A nanobody against the UPF0435 protein EBB45_07845

The nanobody covers a mostly helical surface of EBB45_07845, a UPF0435 protein from Bacillaceae, where aromatic and other nonpolar side chains lie among acidic ones and a few basic ones. Every structure and every statement about binding here comes from computational prediction, not measurement.

Target sequence: MDLSKPSQENVVYIIEQMKEKLRMVNVDAMRSEHFTEEHYEDLLYLYEMVMKRDTFSPSEMQAIVTELGAFRK

Starting nanobody: QVQLVESGGGLVQAGGSLRLSCTASGRTSSISLVAWFRQAPGKERDRVSAILVNLGLTWYHDSVKGRFTISRDNAKNTVYLQMNSLKPEDTAVYYCAANPPGSGWGEKDFQYWGQGTQVTVSS

Predicted starting complex, target first:
């Protein structure tokens, strides 16, 4: 997947990969339809941060969800 | 209110190292994201690195990966940028910027900015 170019397909991919990494299922804040290409660079930055670590505590997960909220449409 | 003060800039030869500090004061418990930006003369201000200070998650621009390390000391309300293997193209005024949780990550979203510290790398 070439993430260097914004696209809605890449937005969905990024969100789904973060859901898998954070082991979050059925979390409303992580539903891909809430996101568009408008904040693509910021989404990509958060994605890169999240993908560097293997595990997250519940409070760390909530902090990530809070940041993600600023990127919603 | 949060106030940010950068320090640690200076003149260094190519290949050298510098460590920048960004110390926050005021209502620092409301800060979650700290980023370093730099602006060379006549250029746009670019994001260099960022850290989510409560998580320790970091991000680096490709041009500095492997050479720069961002870190934090939350007890001192300070974020550091260790800059190694410096190149003349790293010459710029370096600014730290900070945001509360969920306030966005774009340059225009940052609520607090330091005054900047000059880094000059000679060949």
């Amino acid at each position: 997947m070439d993430l260097s170019k914004p696209s809605q397909e890449n937005v969905v991919y990024i969100i789904e990969q973060m859901k898998e990494k954070l082991r979050m299922v059925n979390v409303d804040a992580m539903r891909s339809e809430h996101f568009t290409e408008e904040h693509y660079e910021d989404l990509l930055y958060l994605y890169e941060m999240v993908m560097k670590r293997d595990t997250f505590s519940p409070s760390e997960m909530q902090a990530i969800v809070t940041e993600l909220g600023a990127f919603r449409k | 209110q949060v106030q940010l003060v950068e320090s640690g800039g200076g003149l260094v030869q190519a290949g050298g190292s510098l460590r920048l500090s960004c110390t926050a004061s005021g209502r620092t418990s409301s800060i979650s994201l700290v980023a370093w930006f730099r602006q060379a003369p006549g250029k746009e201000r670019d994001r260099v690195s960022a850290i989510l200070v409560n998580l320790g998650l970091t991000w680096y621009h490709d041009s500095v990966k492997g050479r720069f390390t961002i870190s934090r000391d939350n007890a001192k309300n300070t974020v550091y940028l260790q800059m190694n293997s410096l190149k003349p193209e790293d010459t710029a005024v370096y600014y730290c910027a900070a945001n509360p949780p969920g306030s966005g990550w774009g340059e225009k979203d940052f609520q607090y900015w330091g005054q900047g510290t000059q880094v000059t790398v000679s060949s």

Numbering is sequential along each chain, with no antibody scheme. At the start, the binder's CDR2 loop lies across target residues from Tyr45 to Glu67, while Trp105 in its CDR3 rests against target Asp42, Tyr45, Leu46, Met49, Glu67 and Phe71. All substitutions are in the binder. Each mutant is made from, and compared with, the best design so far, called the reference.

Q: What happens with N54G in CDR2 plus P101K and W105R in CDR3?

A: The mutant scores far below the reference and has no reliable binding pose. Binder Asn54 and Pro101 make little or no target contact, whereas Trp105 packs widely and hydrogen-bonds to target Glu67. A charged arginine plausibly suits that largely nonpolar site poorly, but the substitutions cannot be judged separately.

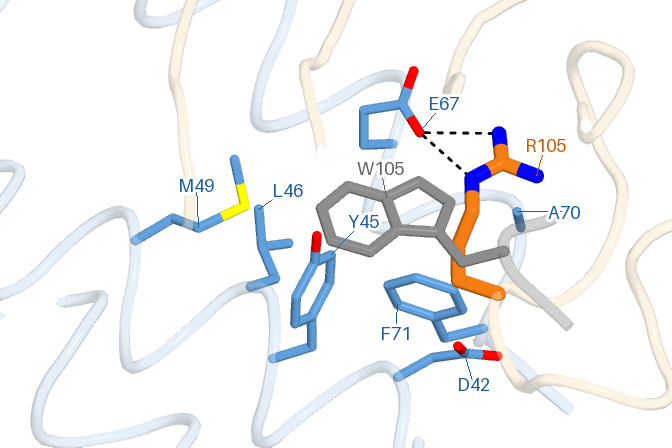
W105R beside target Asp42, Tyr45, Met49, Glu67 and Phe71, with the old side chain gray, the new one orange and target residues blue. Each close-up shows one of several predicted models, with close polar atoms joined by dashes; the text counts only contacts that most of the models share.

Q: How does G104L in CDR3 fare?

A: It is predicted to be tolerated, with no clear gain. The glycine only grazes target Ala70 and Phe71; leucine packs against both and against His39. However, neighbouring binder Trp105 loses its packing and hydrogen bond with target Glu67, so gains and losses may cancel. The reference stays.

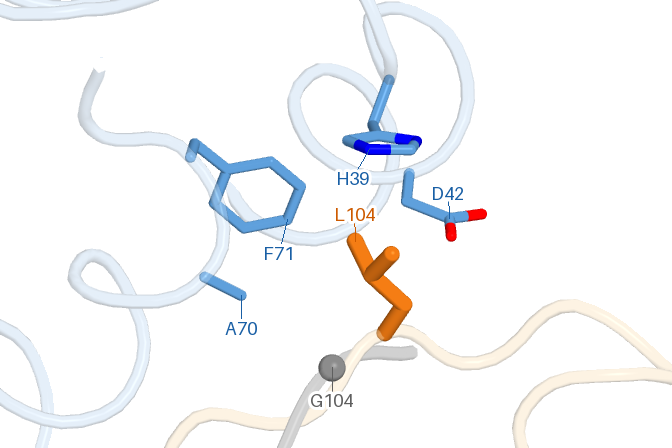
G104L with target His39, Asp42, Ala70 and Phe71.

Q: What does W105G do in CDR3?

A: Predicted affinity decreases sharply, and no dependable pose remains. Glycine removes the whole side chain that covers target Leu46, Met49 and Phe71 and bonds to Glu67. This lone substitution points to binder Trp105 as an anchor.

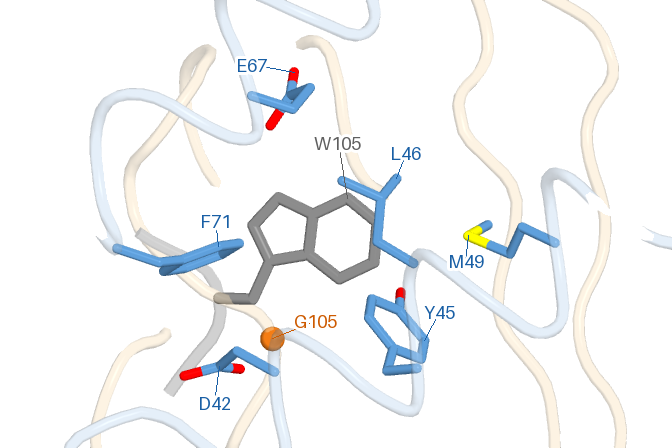
W105G with target Asp42, Tyr45, Leu46, Met49, Glu67 and Phe71.

Q: What follows from L55R and G56L in CDR2 with G106R in CDR3?

A: The modelled interface deteriorates. Binder Arg106 gains a salt bridge to target Asp42, and Leu56, like the glycine, only brushes target Arg53. Binder Arg55 loses the leucine's backbone hydrogen bond to Arg53 and its packing on target Glu60, Ala63 and Ile64. Other CDR2 contacts go too, and together these losses probably outweigh the new charge pair.

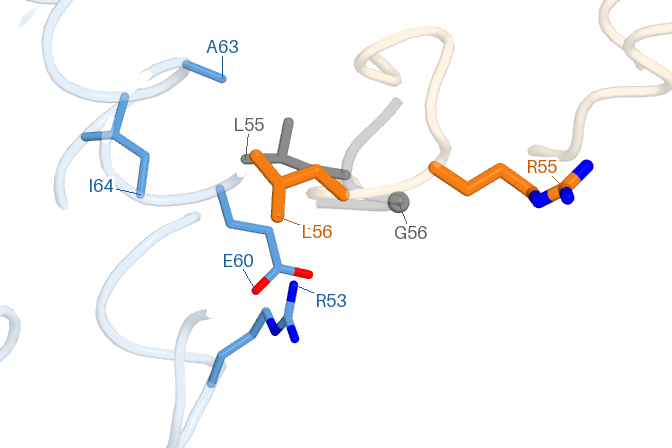
L55R and G56L with target Arg53, Glu60, Ala63 and Ile64.

Q: What is the effect of S32G in CDR1 with D109S in CDR3?

A: The pair is expected to hurt. Binder Ser32 gives up its hydrogen bond to target Glu67, while replacing binder Asp109 removes a negative charge close to target Asp42. Neither new residue makes steady contact. The lost bond may matter more than the relieved repulsion, though neither substitution is tested alone.

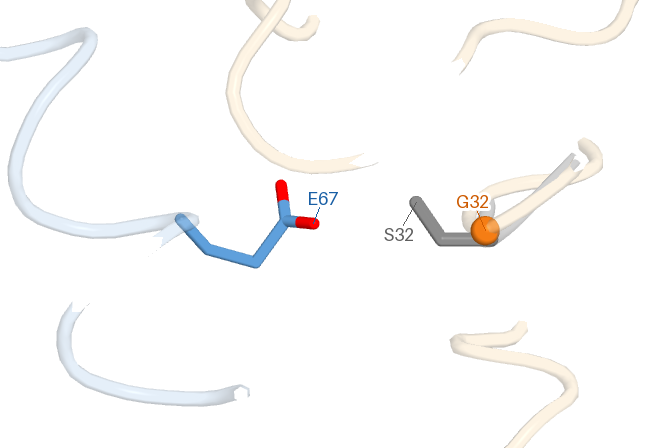
S32G with target Glu67.

Q: How does G104K in CDR3 fare?

A: Predicted affinity is about unchanged, and the reference stays. Lysine reaches target His39, which the glycine does not. As with leucine here, binder Trp105 loses its hydrogen bond to target Glu67, possibly offsetting the added contact.

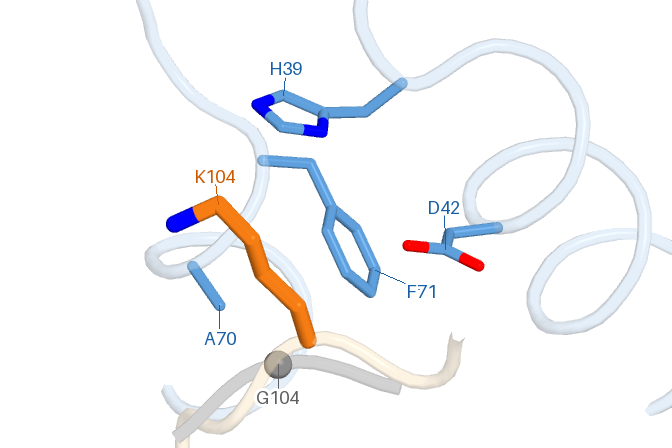
G104K with target His39, Asp42, Ala70 and Phe71.

Q: What does L52N do in CDR2?

A: It is predicted to be severely damaging, leaving no trustworthy pose. Binder Leu52 packs against target Met49 and Glu67. Asparagine is similar in size but polar, which suggests that this spot needs a hydrophobic surface.

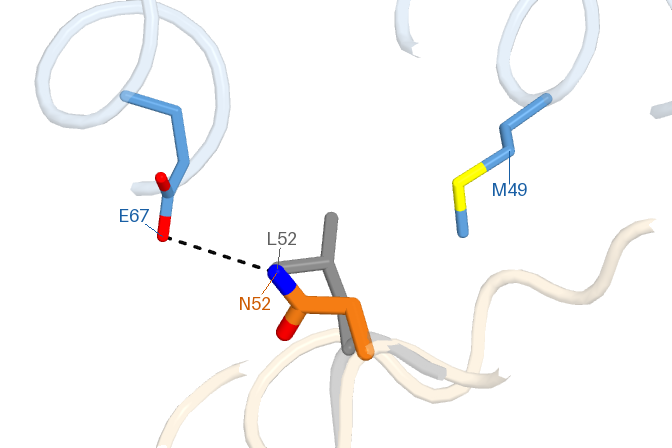
L52N with target Met49 and Glu67.

Q: What happens with L57V in CDR2?

A: The mutant scores below the reference. Leucine spans target Met49, Arg53 and Phe56, but valine keeps only Met49, and binder Trp59 stops packing on target Glu48. Both side chains are hydrophobic, so valine's shorter reach is the likely cause.

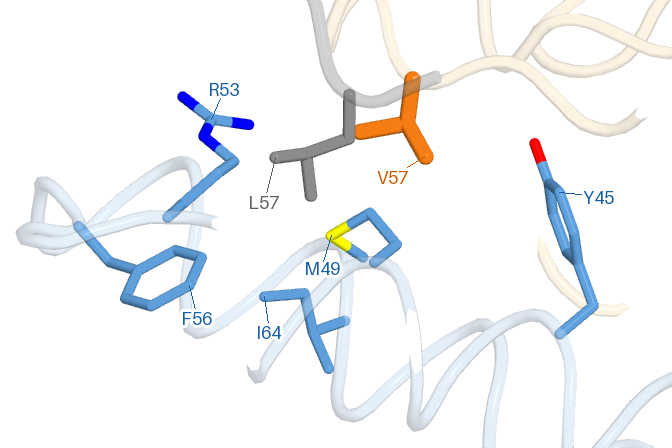
L57V with target Tyr45, Met49, Arg53, Phe56 and Ile64.

Q: What is the effect of A50Y in CDR2?

A: The modelled interface improves, and this mutant becomes the reference. Alanine grazes target Met49, and tyrosine only grazes Asp42 and Tyr45, but the pose shifts. Binder Leu55 gains packing on target Met49, and binder Leu57 on target Tyr45 and Leu46, while some other packing is lost. The benefit may come from this reseating more than from the ring's own contacts.

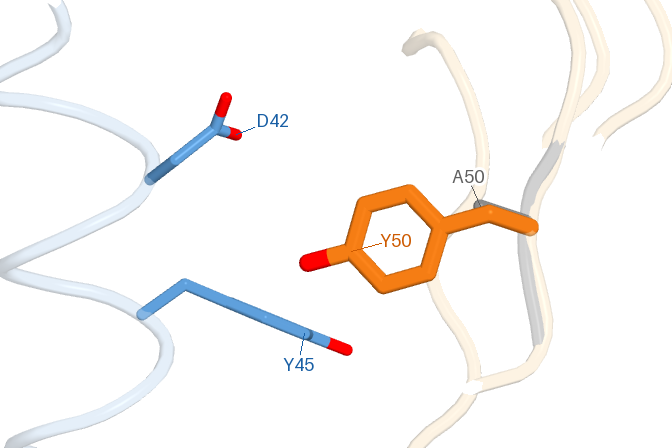
A50Y with target Asp42 and Tyr45, the old binder overlaid on the new pose.

Q: How does G104L fare alongside binder Tyr50?

A: Predicted affinity decreases. Leucine again replaces a glancing contact with packing on target His39, Ala70 and Phe71. Binder Trp105 again loses target Glu67, and this time Leu46 as well, which may tip the balance.

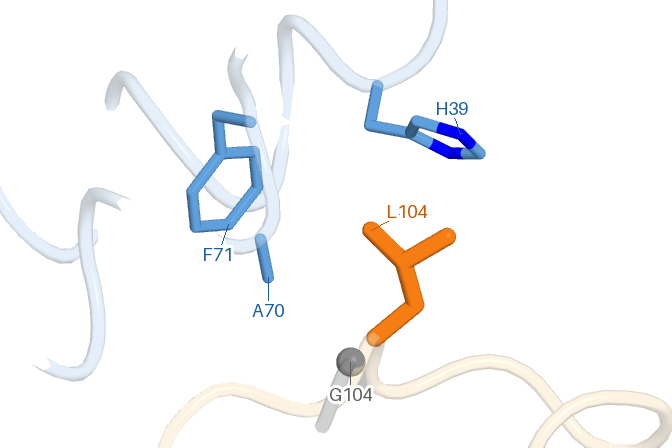
G104L with target His39, Ala70 and Phe71.

Q: What follows from L55T in CDR2 with W105F in CDR3?

A: The pair is predicted to be advantageous and is carried into a new reference. Binder Thr55 keeps the backbone hydrogen bond to target Arg53 and packing on Glu60, but gives up Met49, Ala63 and Ile64. Binder Phe105 cannot hydrogen-bond to target Glu67, yet adds packing on Tyr45 and Met49 and a backbone hydrogen bond to Asp42.

The pose shifts: binder Tyr50 settles against target Tyr45, and framework Arg47 trades its salt bridge with target Asp42 for packing and a hydrogen bond with Tyr45. A closer fit around Tyr45 may explain the gain, though neither substitution can be credited alone.

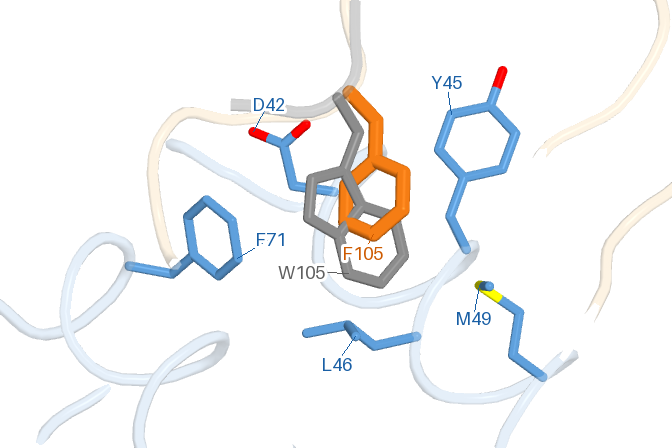
W105F with target Asp42, Tyr45, Leu46, Met49 and Phe71, the old binder overlaid on the new pose.

Q: What does S103T do in CDR3?

A: The mutant scores about level with the reference and is not kept. Neither serine nor threonine makes steady target contact, and binder Pro101 loses its packing on target Thr66 at no apparent cost.

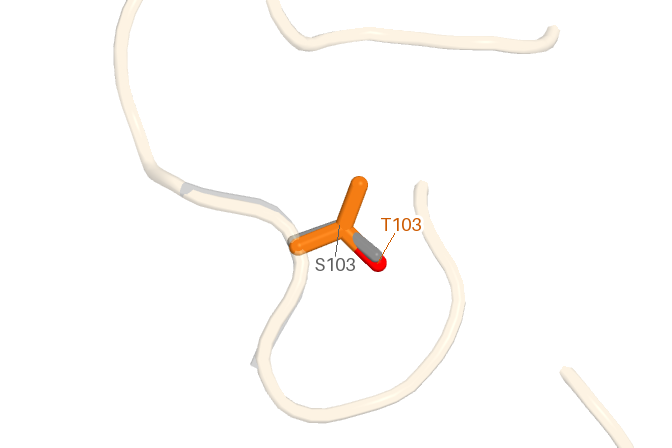
S103T, with no target residue near enough to be drawn.

Q: What happens with G104Y, F105H and G106R in CDR3?

A: The modelled interface deteriorates severely, and no reliable pose is found. Two binder glycines that only skim the target become bulky residues, while the ring that covers target Leu46, Met49 and Phe71 becomes more polar. Crowding, lost loop flexibility or weaker packing could each contribute.

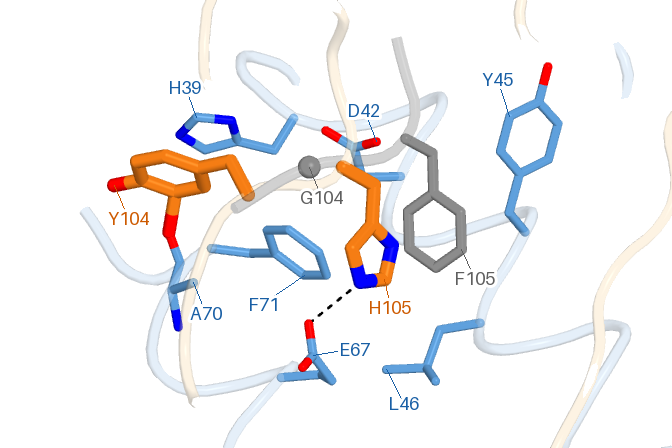
F105H and G104Y with target His39, Asp42, Tyr45, Leu46 and Phe71.

Q: How does G104L fare alongside binder Tyr50, Thr55 and Phe105?

A: It is expected to hurt badly, and the pose becomes uncertain. The glycine only brushes target Asp42 and Phe71, so lost contacts do not explain the result. This version of the loop may be unable to accommodate leucine.

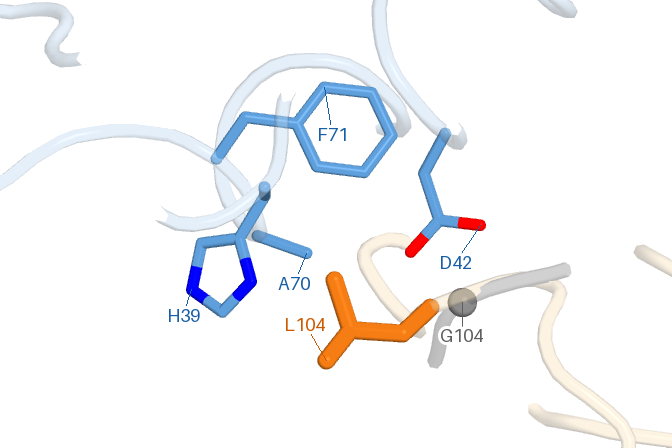
G104L with target His39, Asp42, Ala70 and Phe71.

Q: What is the effect of Y50M in CDR2 with F105N in CDR3?

A: The pair is predicted to be tolerated, without displacing the reference. Binder Asn105 packs on target Asp42 and Tyr45 and hydrogen-bonds to the Asp42 backbone, but loses Leu46, Met49 and Phe71. Binder Met50 keeps the tyrosine's packing on target Tyr45 and adds Met49, which may compensate. In this setting, an aromatic ring at binder position 105 is not indispensable.

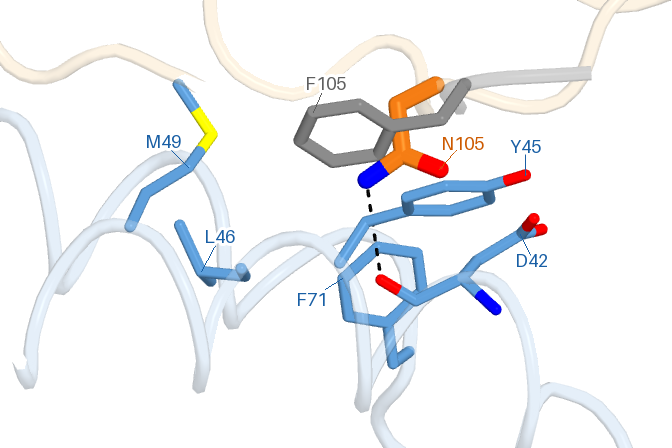
F105N with target Asp42, Tyr45, Leu46, Met49 and Phe71.

Q: What does F105G do in CDR3?

A: The mutant scores far below the reference, with no dependable pose. Glycine offers neither phenylalanine's broad packing between target Asp42 and Phe71 nor a side-chain hydrogen bond like asparagine's. The site appears to need a side chain that engages it.

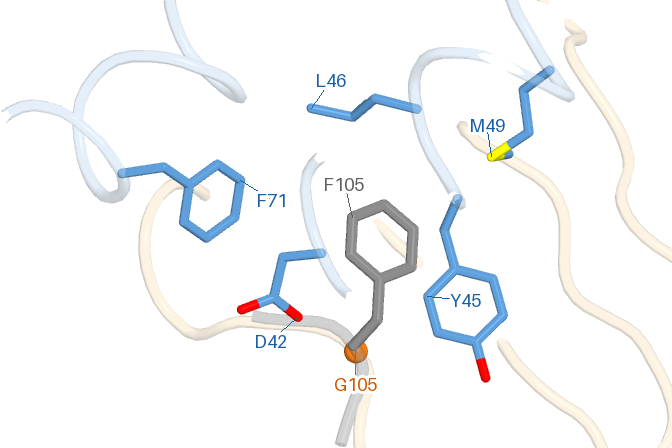
F105G with target Asp42, Tyr45, Leu46, Met49 and Phe71.

Q: What follows from T55V in CDR2 with G102M in CDR3?

A: Predicted affinity decreases steeply, and the binder cannot be placed with confidence. Binder Thr55 and Gly102 make backbone hydrogen bonds to target Arg53 and Glu67, respectively. Valine removes a hydroxyl, and methionine adds bulk where the backbone approaches the target. Either could disturb its loop, and their effects are not separated.

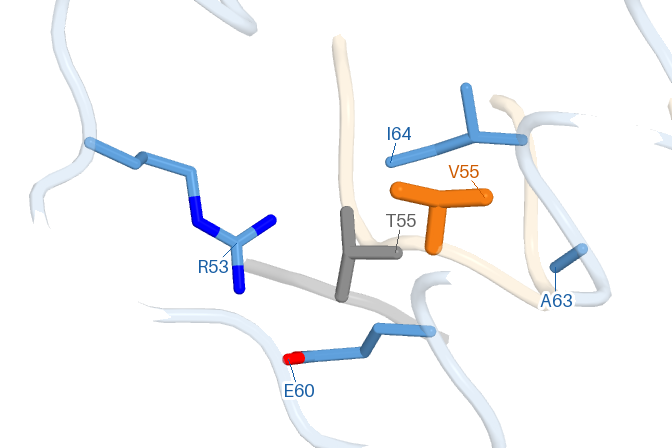
T55V with target Arg53, Glu60, Ala63 and Ile64.

Q: What happens with L52Y and L57G in CDR2 plus G102R in CDR3?

A: Together they are predicted to be very damaging, and the binder moves to another surface. Its Tyr52 packs on target Val12, Tyr13 and Glu16, its Gly57 backbone bonds to Glu16, and its Arg102 sits near the like charge of target Lys21. Losing both leucines around target Met49, along with the backbone bond to Glu67, probably leaves too little to hold the original site.

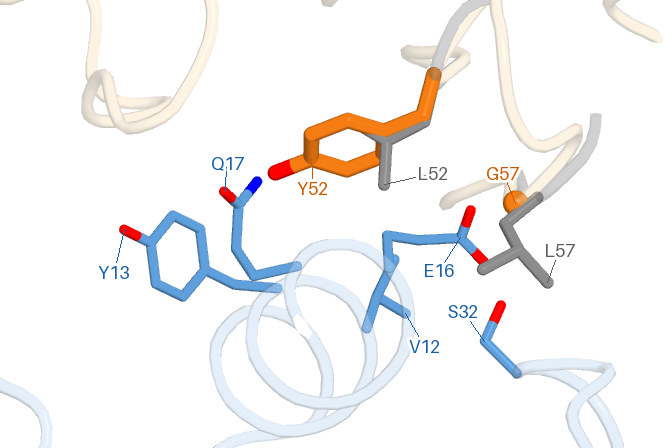
L57G and L52Y with target Val12, Tyr13, Glu16 and Gln17, the old binder overlaid on the new pose.

Q: What is the effect of S103T, G104L and F105W in CDR3?

A: Predicted affinity increases, and the mutant becomes the reference. Binder Thr103 lightly touches the target, and Leu104 packs on target His39, Ala70 and Phe71. Binder Trp105 keeps phenylalanine's contacts and restores packing and a hydrogen bond with target Glu67.

Unlike in earlier mutants, Leu104 and that hydrogen bond coexist, which may explain the gain. On the same reference, S103T alone is neutral and G104L alone is predicted to be very damaging, so the leucine's value evidently depends on its neighbours.

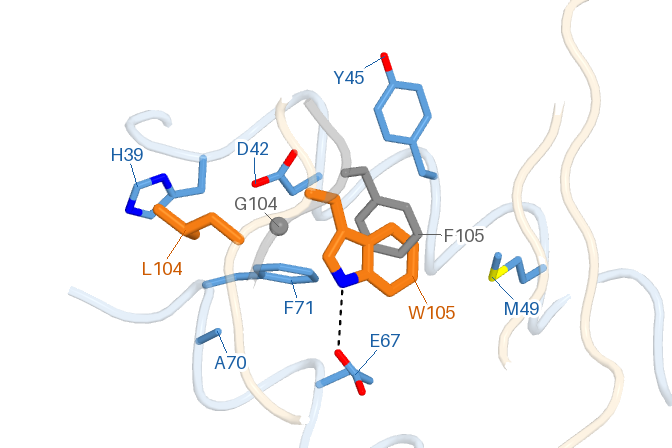
F105W and G104L with target His39, Asp42, Tyr45, Met49, Glu67, Ala70 and Phe71.

This last mutant is the best overall. It carries A50Y, L55T, S103T and G104L, with tryptophan back at position 105. It scores far above the starting nanobody, and its interface is predicted with confidence.

Final nanobody: QVQLVESGGGLVQAGGSLRLSCTASGRTSSISLVAWFRQAPGKERDRVSYILVNTGLTWYHDSVKGRFTISRDNAKNTVYLQMNSLKPEDTAVYYCAANPPGTLWGEKDFQYWGQGTQVTVSS

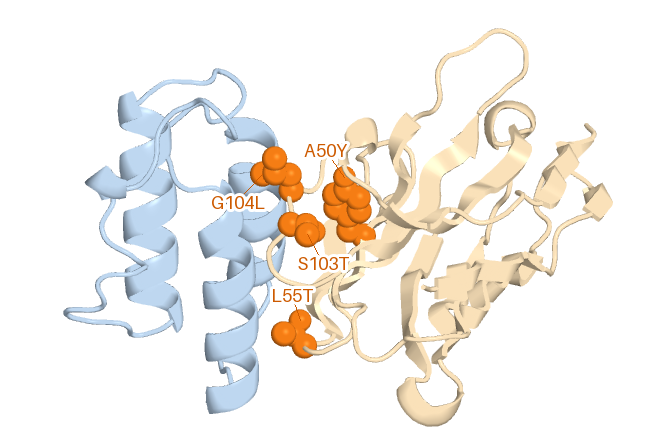
The whole final complex, with the target pale blue, the binder pale orange and side chains that differ from the start as orange spheres.

The predictions favor a binder that covers the target's nonpolar patch of Tyr45, Leu46, Met49 and Phe71. Tryptophan at binder position 105 does so while hydrogen-bonding to Glu67; phenylalanine can also serve, and asparagine is tolerated alongside Met50. Leucines at binder positions 52 and 57 supply hydrophobic surface around target Met49, with Leu57 long enough to reach Phe56. Tyrosine at binder position 50 joins Arg47 and Trp59 against target Tyr45.

Around that patch, the favored design keeps hydrogen bonds from binder Ser32 and the Gly102 backbone to target Glu67, from the Thr55 backbone to target Arg53, from Thr58 to target Lys52, and from Trp59 to target Glu48. Leucine at binder position 104 extends coverage to target His39 and Ala70, but belongs to an improved design only in company with Tyr50, Thr55, Thr103 and Trp105.

The predictions argue against glycine at binder position 105, polar asparagine at 52 and the shorter valine at 57. Bulky residues at 102 and arginine at 55 or 106 also deserve caution, although they appear only in combinations. Added contacts, even a salt bridge, are not expected to help when they cost the interactions that already hold the binder in place.